# Reading a nanobody interface on a DUF1292 protein

The starting design was a 125-residue nanobody, modelled with its CDR3 loop lying along a strand of the target, a DUF1292 domain-containing protein from the Terrabacteria group.

Target sequence: MSRISIKNMDGTMEEVDLVNAFKINELNKRFVILSKGESAGEGMSKIYVSEFIENEPGVYSLVGIKDDQIWQRVKEAMKQIVES

Starting nanobody: QVQLVESGGGSVQAGGSLRLSCAASGNTSIIDAMGWFRQGPGKEREGVASILTANGNTYYTDSVKGRFTISQDNAKNTIYLQMNSLKPEDTAMYFCAGQAILDYEKGVLILKMYWGRGTQVTVSS

Computed backbone of the complex, before any changes:
């Protein structure tokens, strides 16, 4: 895993671990899987999934997933992704 | 809840073969991926191979590509690691692992890892 700096929607910067990234072709959207090193109990950890958008060449923003149908599709895709 | 039991470890000479098995029991329907990790003497644990239970896609670390093959028998909730052309550097404790992805809230999931106790593989010159 790599540590990366991301710009939150409110403009603040945060360092997080990049776990993986993927695209869902039917949505034409790209997503990142992030970790903040948070335990959620015995053998469990929180992971965050966010859409990312290229605003300009080489410039990316993270966008929260607000649409329930998109979130459901993202959860289905996660079952086919190998953790690295 | 979920239990993973490895078998098939042992000692072989370099160039030999072994086949590891990992049987999963309990609430196995929640497992989205299974795989093998290994830890050699004085080394950090490393991923070896993994398989996605839904579509059967496989992934391998570079050092074992072409020599190791992961496979699954979903009817038995079991995965296998066929290890061919073994080298002394493959000597390690091999661990079976299972992964479940659980709901938490929109945009957030819980990653749950399950581990077996491990099986020793020793490859002599």
């Amino acid at each position: 895993m790599s540590r990366i700096s991301i710009k939150n929607m409110d403009g603040t910067m945060e360092e997080v671990d990049l776990v993986n990234a993927f695209k869902i072709n039917e949505l034409n959207k790209r997503f990142v899987i992030l970790s903040k090193g948070e335990s959620a109990g015995e053998g469990m950890s929180k992971i965050y999934v966010s859409e990312f958008i290229e605003n300009e060449p080489g410039v990316y923003s993270l966008v929260g997933i607000k649409d329930d149908q998109i979130w459901q599709r993202v959860k289905e895709a996660m079952k086919q992704i190998v953790e690295s | 809840q979920v239990q993973l039991v490895e078998s098939g470890g042992g000692s072989v000479q370099a160039g030999g073969s072994l086949r590891l098995s990992c049987a999963a029991s309990g609430n196995t329907s929640i497992i989205d991926a299974m795989g093998w990790f290994r830890q050699g003497p004085g080394k950090e644990r490393e991923g070896v191979a993994s398989i996605l239970t839904a579509n059967g896609n496989t992934y391998y670390t570079d050092s074992v590509k072409g020599r190791f093959t992961i496979s699954q028998d979903n009817a038995k909730n079991t995965i296998y690691l066929q290890m061919n052309s073994l080298k002394p550097e493959d000597t390690a404790m091999y661990f079976c692992a299972g992964q479940a992805i659980l709901d938490y809230e929109k945009g957030v999931l819980i990653l749950k890892m399950y581990w077996g106790r491990g099986t020793q593989v020793t490859v002599s010159s």

Numbering runs sequentially along each chain, without an antibody scheme. Binder Gly107, Leu109, Leu111 and Met113 formed backbone hydrogen bonds with target Val49, Ile47, Ser45 and Gly43, respectively. CDR3 side chains also reached the target helix bearing Trp71, Lys75 and Met78, while CDR1 and CDR2 met the target near its C-terminus.

All structures and effects were computed, not measured, by comparing predicted complexes. Each mutant was built on and compared with the reference, the best design so far, and its mutations were carried forward only if it became the new reference.

## Mutant 1

Predictions placed p.Lys106Arg with p.Ile110Asp far below the reference. Binder Lys106 had formed a salt bridge with target Asp68, and binder Ile110 had rested against target Met44 and Lys46. The mutant could not be positioned reliably. Arginine preserves the positive charge, so replacing a hydrophobic side chain with aspartate was the likelier problem.

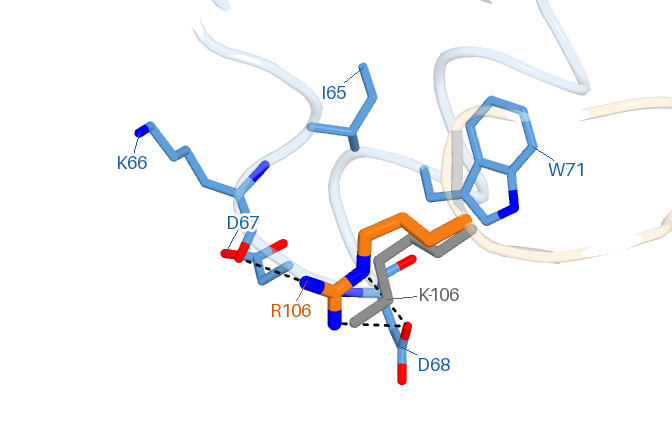
The p.Lys106Arg site near target Lys66, Asp68 and Trp71, with the old side chain gray, the new one orange and target residues blue. These views use one predicted model apiece and draw its polar contacts as dashes; the description keeps to bonds found in a majority of the models.

## Mutant 2

For p.Asn55Val, the predicted call was essentially flat binding. In CDR2, asparagine had only grazed target Gln80, and valine made no lasting contact, so there was probably little to lose.

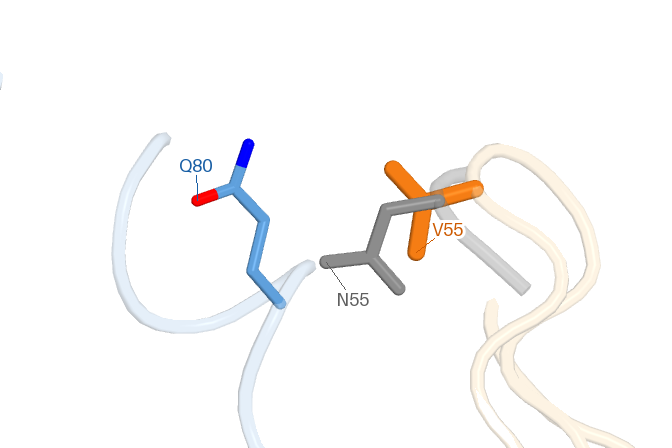
The p.Asn55Val site with target Gln80.

## Mutant 3

With p.Asp103Arg and p.Lys112Val in the sequence, expected affinity was much lower. Binder Asp103 had formed a salt bridge with target Lys75, which arginine would tend to repel. Binder Lys112 had donated a hydrogen bond to the backbone of target Glu42, which a valine side chain cannot do. Either loss could have mattered, but no dependable arrangement emerged to inspect.

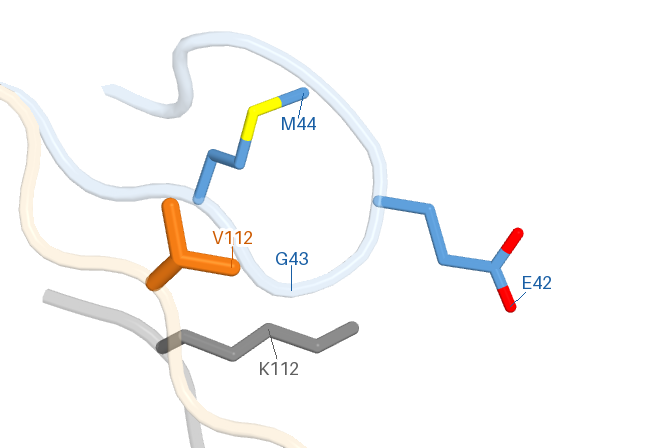
The p.Lys112Val site with target Glu42, Gly43 and Met44.

## Mutant 4

The computed verdict on p.Leu52Val with p.Thr53Ile was improved binding, and this mutant became the reference. In CDR2, leucine had touched target Gln80 and Val82, whereas valine touched only Gln80. Position 53 made no sustained contact before or after.

The gains lay elsewhere: binder Ser50 met target Val82, and binder Gln99 hydrogen-bonded to the backbone of target Ile81 and Glu83. The target's tail may have settled differently, though neither mutation could be credited alone.

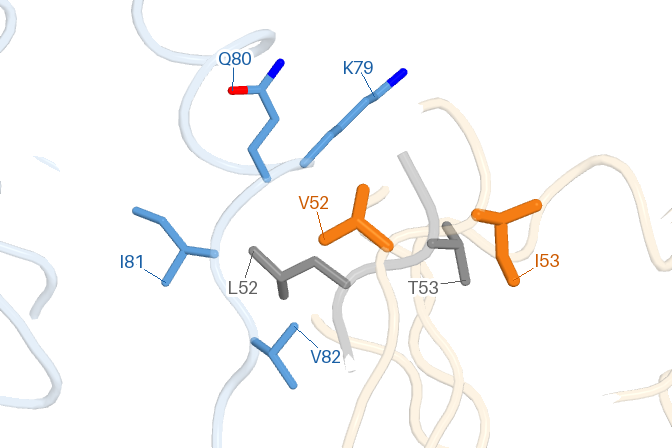
The p.Leu52Val and p.Thr53Ile sites with target Lys79 to Val82.

## Mutant 5

The pair p.Ile101Met and p.Lys112Tyr was predicted to reduce affinity sharply. Binder Ile101 had only brushed target Ile47, Met78 and Lys79, while binder Lys112 had bonded to the target Glu42 backbone. The mutant's placement was too uncertain to interpret, although losing that lysine was a feature shared with mutant 3.

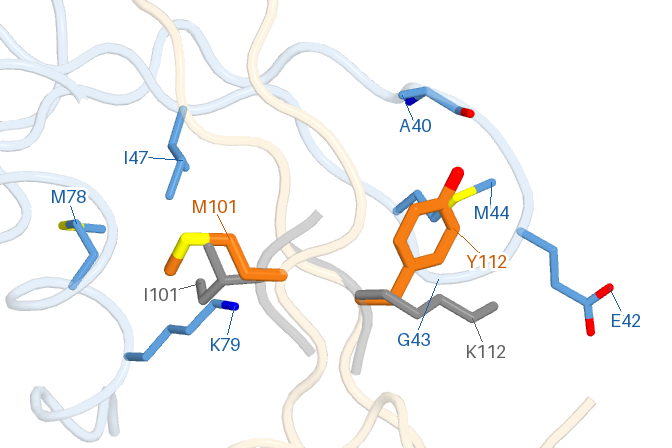
The p.Ile101Met and p.Lys112Tyr variant laid onto the earlier design's pose, near target Glu42, Met44, Ile47 and Met78.

## Mutant 6

The model estimated that p.Met113Ser left binding about the same. The hydrogen bond to target Gly43 survived, as it needs only main-chain atoms. The binder's recently gained Ser50 and Gln99 contacts disappeared, which cautioned against treating them as the whole explanation for mutant 4.

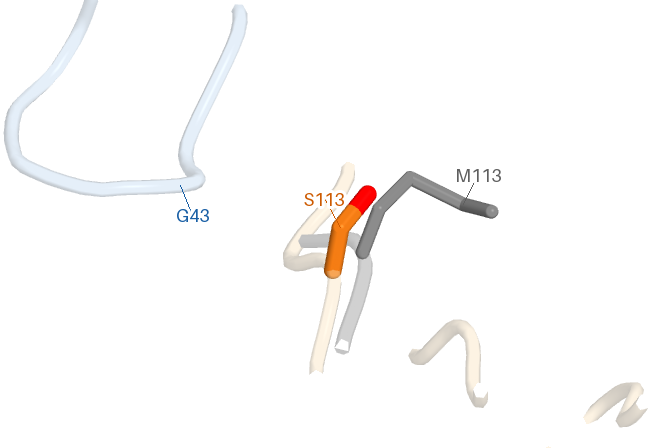
The p.Met113Ser site with target Gly43.

## Mutant 7

On predicted binding, p.Lys112Thr fell below the reference. Threonine still lay against target Met44 but lost the hydrogen bond to the target Glu42 backbone. This single mutation isolated position 112 and suggested that lysine's long reach and terminal amine mattered.

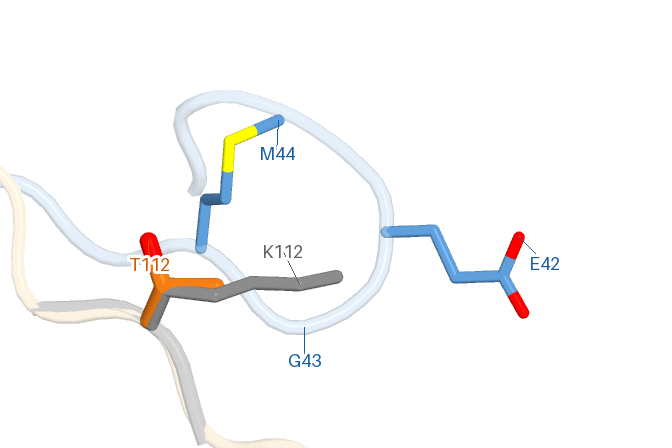
The p.Lys112Thr site with target Glu42, Gly43 and Met44.

## Mutant 8

Predicted binding was up for p.Gln99Arg, which became the reference. This CDR3 position kept its hydrogen bond to the backbone of target Ile81 and lost the one to Glu83. Binder Tyr59 gained a hydrogen bond to target Ser84, and binder Ile101 and Ile110 settled against target Lys79 and Ala40, respectively. A long, positive side chain plausibly suited the acidic tail and exposed carbonyls beyond the helix.

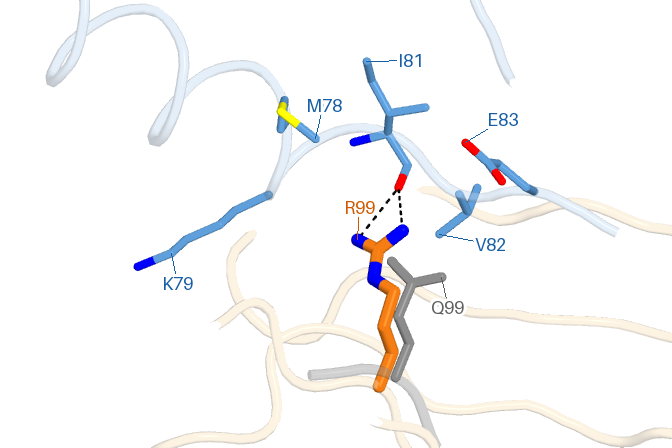
The p.Gln99Arg site with target Met78, Lys79, Ile81 and Glu83.

## Mutant 9

Once p.Arg99Lys and p.Lys106Arg were introduced, expected affinity was roughly unchanged. Binder Lys99 exchanged the target Ile81 hydrogen bond for a salt bridge with target Glu83. Binder Arg106 reproduced lysine's contacts with target Ile65, Lys66, Asp68 and Trp71. Either basic residue seemed acceptable at both sites, pointing further toward binder Asp110 as the trouble in mutant 1.

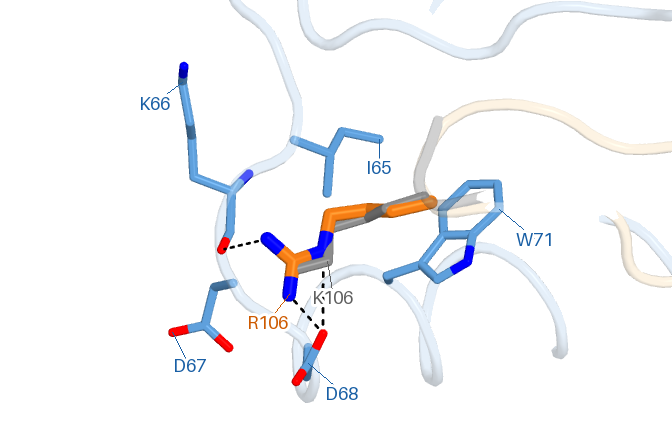
The p.Lys106Arg site with target Ile65 to Asp68 and Trp71.

## Mutant 10

For p.Ile101Phe with p.Leu111Val, the modelled verdict was improved binding, making this the reference. Phenylalanine kept isoleucine's contacts with target Met78 and Lys79 and also reached target Ile47. Valine, like leucine, bonded to the target Ser45 backbone and touched Ile47. The ring may have better filled the hydrophobic space between strand and helix, but this pair alone could not assign credit.

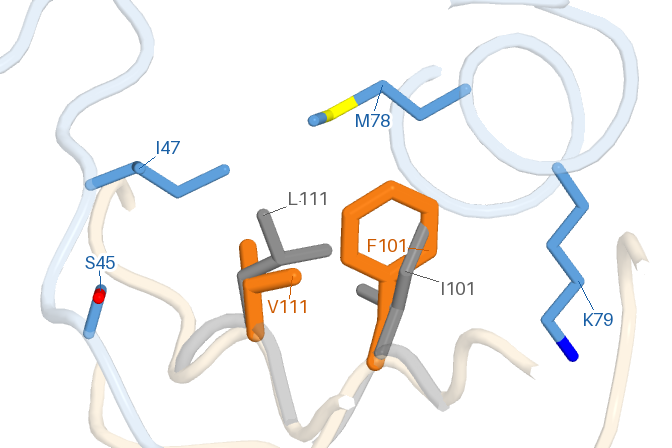
The p.Ile101Phe and p.Leu111Val sites with target Ser45, Ile47, Met78 and Lys79.

## Mutant 11

Together, p.Phe101Trp and p.Ile110Arg were computed to reduce affinity greatly. Tryptophan kept the ring's contacts and added a hydrogen bond to the target Met78 backbone. Arginine lost isoleucine's contact with target Lys46, perhaps through charge repulsion. Binder Val108 and Leu109 also lost some packing, and binder Met113 lost its backbone bond, suggesting a disturbed strand pairing.

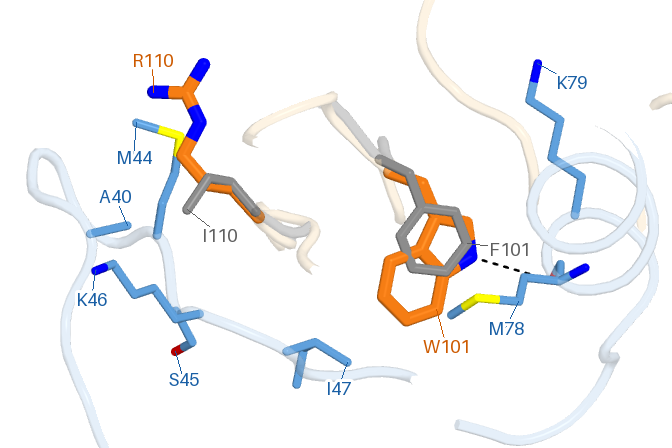
The p.Phe101Trp and p.Ile110Arg sites with target Met44, Lys46, Ile47 and Met78.

## Mutant 12

The model estimated that p.Val52Glu with p.Gly107Ile greatly diminished binding. Binder Val52 touched both target Gln80 and Val82 in this reference, but glutamate kept only Gln80. Binder Ile107 preserved the backbone bond to target Val49 and took over the target Ile65 contact from binder Lys106. A charge beside a hydrophobic residue, or extra bulk in CDR3, could have been responsible.

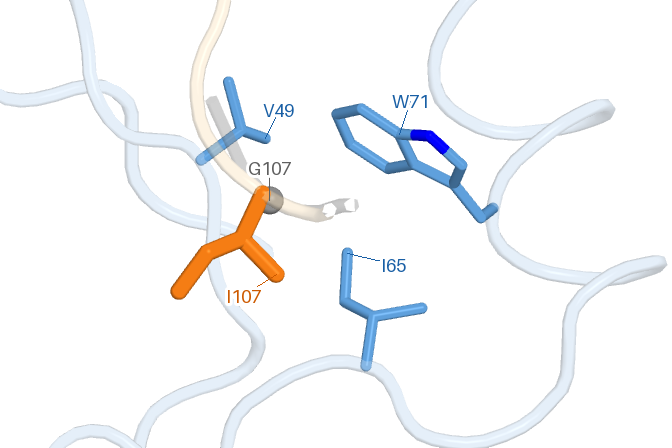
The p.Gly107Ile site with target Val49, Ile65 and Trp71.

## Mutant 13

Predictions put p.Tyr104Gly with p.Ile110Asn far below the reference. Both original side chains had lain against target Lys46, and neither replacement did. Binder Phe101 also lost target Ile47. Uncovering the hydrocarbon part of the target lysine was a plausible cost, and glycine may also have loosened the loop.

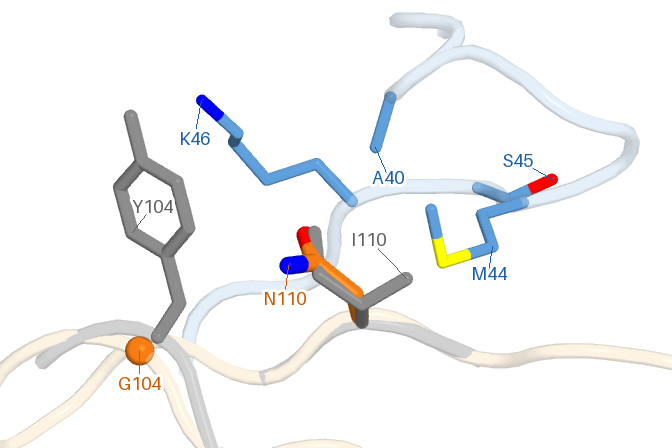
The p.Tyr104Gly and p.Ile110Asn sites with target Ala40, Met44 and Lys46.

## Mutant 14

The computed call for p.Asn57Asp with p.Ile110Thr was binding steeply down. In CDR2, position 57 barely reached the target with either residue. Binder Thr110 kept target Met44 but lost Ala40 and Lys46, and binder Val108 also left Lys46. Threonine branches like isoleucine but is smaller and polar, so lost hydrophobic coverage seemed the likelier cause.

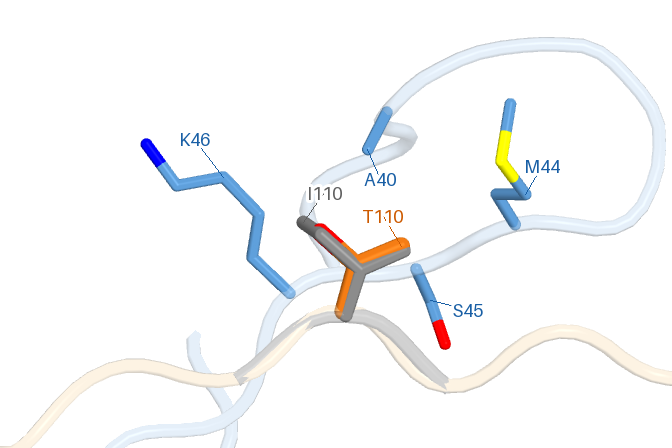
The p.Ile110Thr site with target Ala40, Met44 and Lys46.

## Mutant 15

With p.Tyr104Phe and p.Lys112Tyr in place, predicted affinity was much lower. Binder Phe104 still rested on target Lys46. Binder Tyr112 lay against target Gly43 and Met44 without the Glu42 hydrogen bond, and binder Phe101 lost target Ile47. The result fitted the cost of replacing lysine in mutant 7, though the missing hydroxyl at position 104 might have contributed.

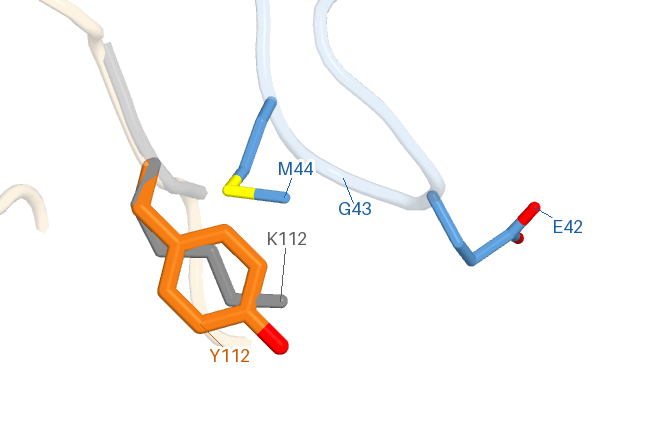
The p.Lys112Tyr site with target Glu42, Gly43 and Met44.

## Mutant 16

The predicted verdict on p.Gly107Thr with p.Val111Ala was steady binding. Both positions kept their backbone bonds, and alanine still touched target Ile47. Threonine added contacts with target Ile65 and Trp71, while binder Lys106 lost Ile65. Position 107 apparently had room for a modest side chain, unless the two mutations offset each other.

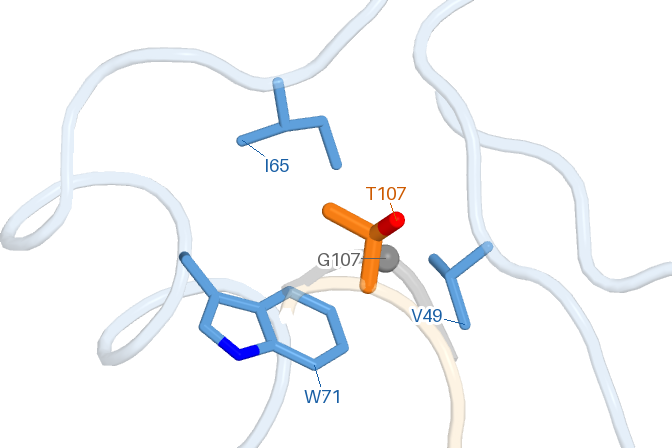
The p.Gly107Thr site with target Val49, Ile65 and Trp71.

## Mutant 17

In the modelled complex, p.Asp32Asn was about affinity-neutral. This CDR1 position touched target Lys79 either way, so its charge seemed dispensable. Binder Tyr104 gained a hydrogen bond to target Lys46, while binder Phe101 lost target Ile47, indicating that this ring contact alone did not decide outcomes.

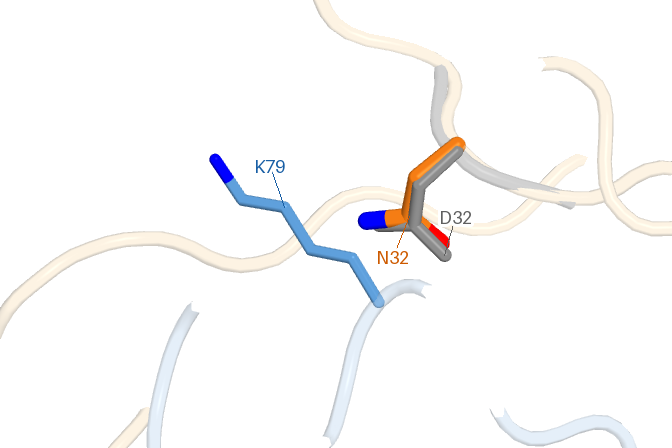
The p.Asp32Asn site with target Lys79.

## Mutant 18

The model estimated that p.Val111Leu did not appreciably change binding. Leucine kept the backbone bond to target Ser45 and the contact with target Ile47. Because this reversed half of mutant 10 without evident cost, that earlier gain probably came from p.Ile101Phe.

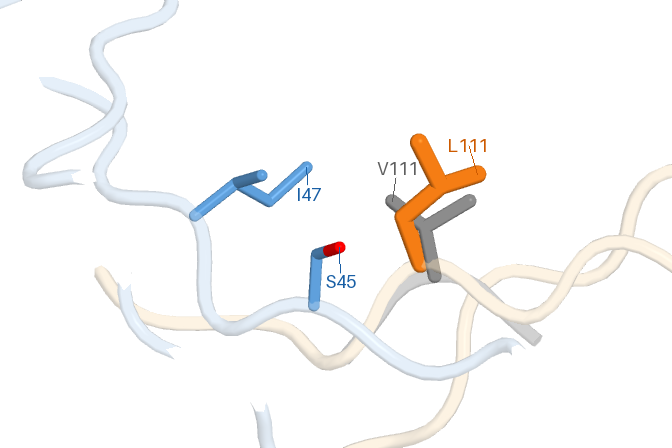
The p.Val111Leu site with target Ser45 and Ile47.

## What the predictions favor

The best design was mutant 10, carrying p.Leu52Val, p.Thr53Ile, p.Gln99Arg, p.Ile101Phe and p.Leu111Val. It was predicted to bind far better than the start, with a confidently modelled interface.

Final nanobody: QVQLVESGGGSVQAGGSLRLSCAASGNTSIIDAMGWFRQGPGKEREGVASIVIANGNTYYTDSVKGRFTISQDNAKNTIYLQMNSLKPEDTAMYFCAGRAFLDYEKGVLIVKMYWGRGTQVTVSS

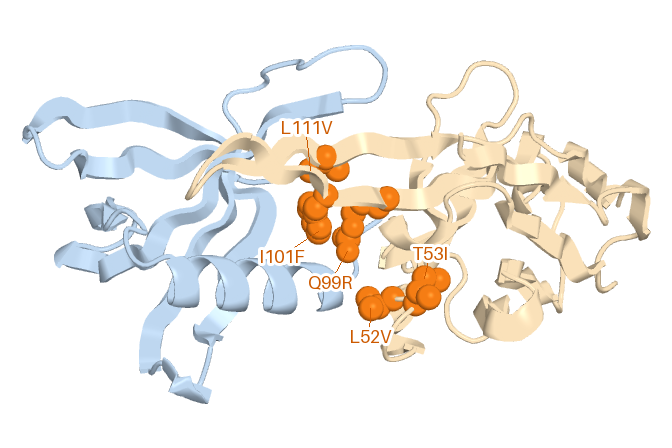
The final complex, with the target pale blue, the binder pale orange and side chains that differ from the start as orange spheres.

The predictions favored a CDR3 paired backbone to backbone with target Gly43 to Val49, with some side-chain freedom at binder positions 107, 111 and 113. Hydrophobic coverage came from binder Phe101 near target Met78 and binder Ile110 across target Ala40, Met44 and Lys46. Binder Leu109, between strand and helix, was never varied.

They also favored lysine at binder position 112, reaching the target Glu42 backbone, and a basic residue at positions 99 and 106, facing the target's tail and Asp68, respectively. In CDR2, Val52 and Ile53 were favored as a pair.

The clearest changes to avoid were replacing binder Lys112 and making position 110 polar or charged, although the latter was only tested alongside other mutations. Paired results also cautioned against reversing the charge of binder Asp103, removing the ring at 104, or combining glutamate at 52 with isoleucine at 107.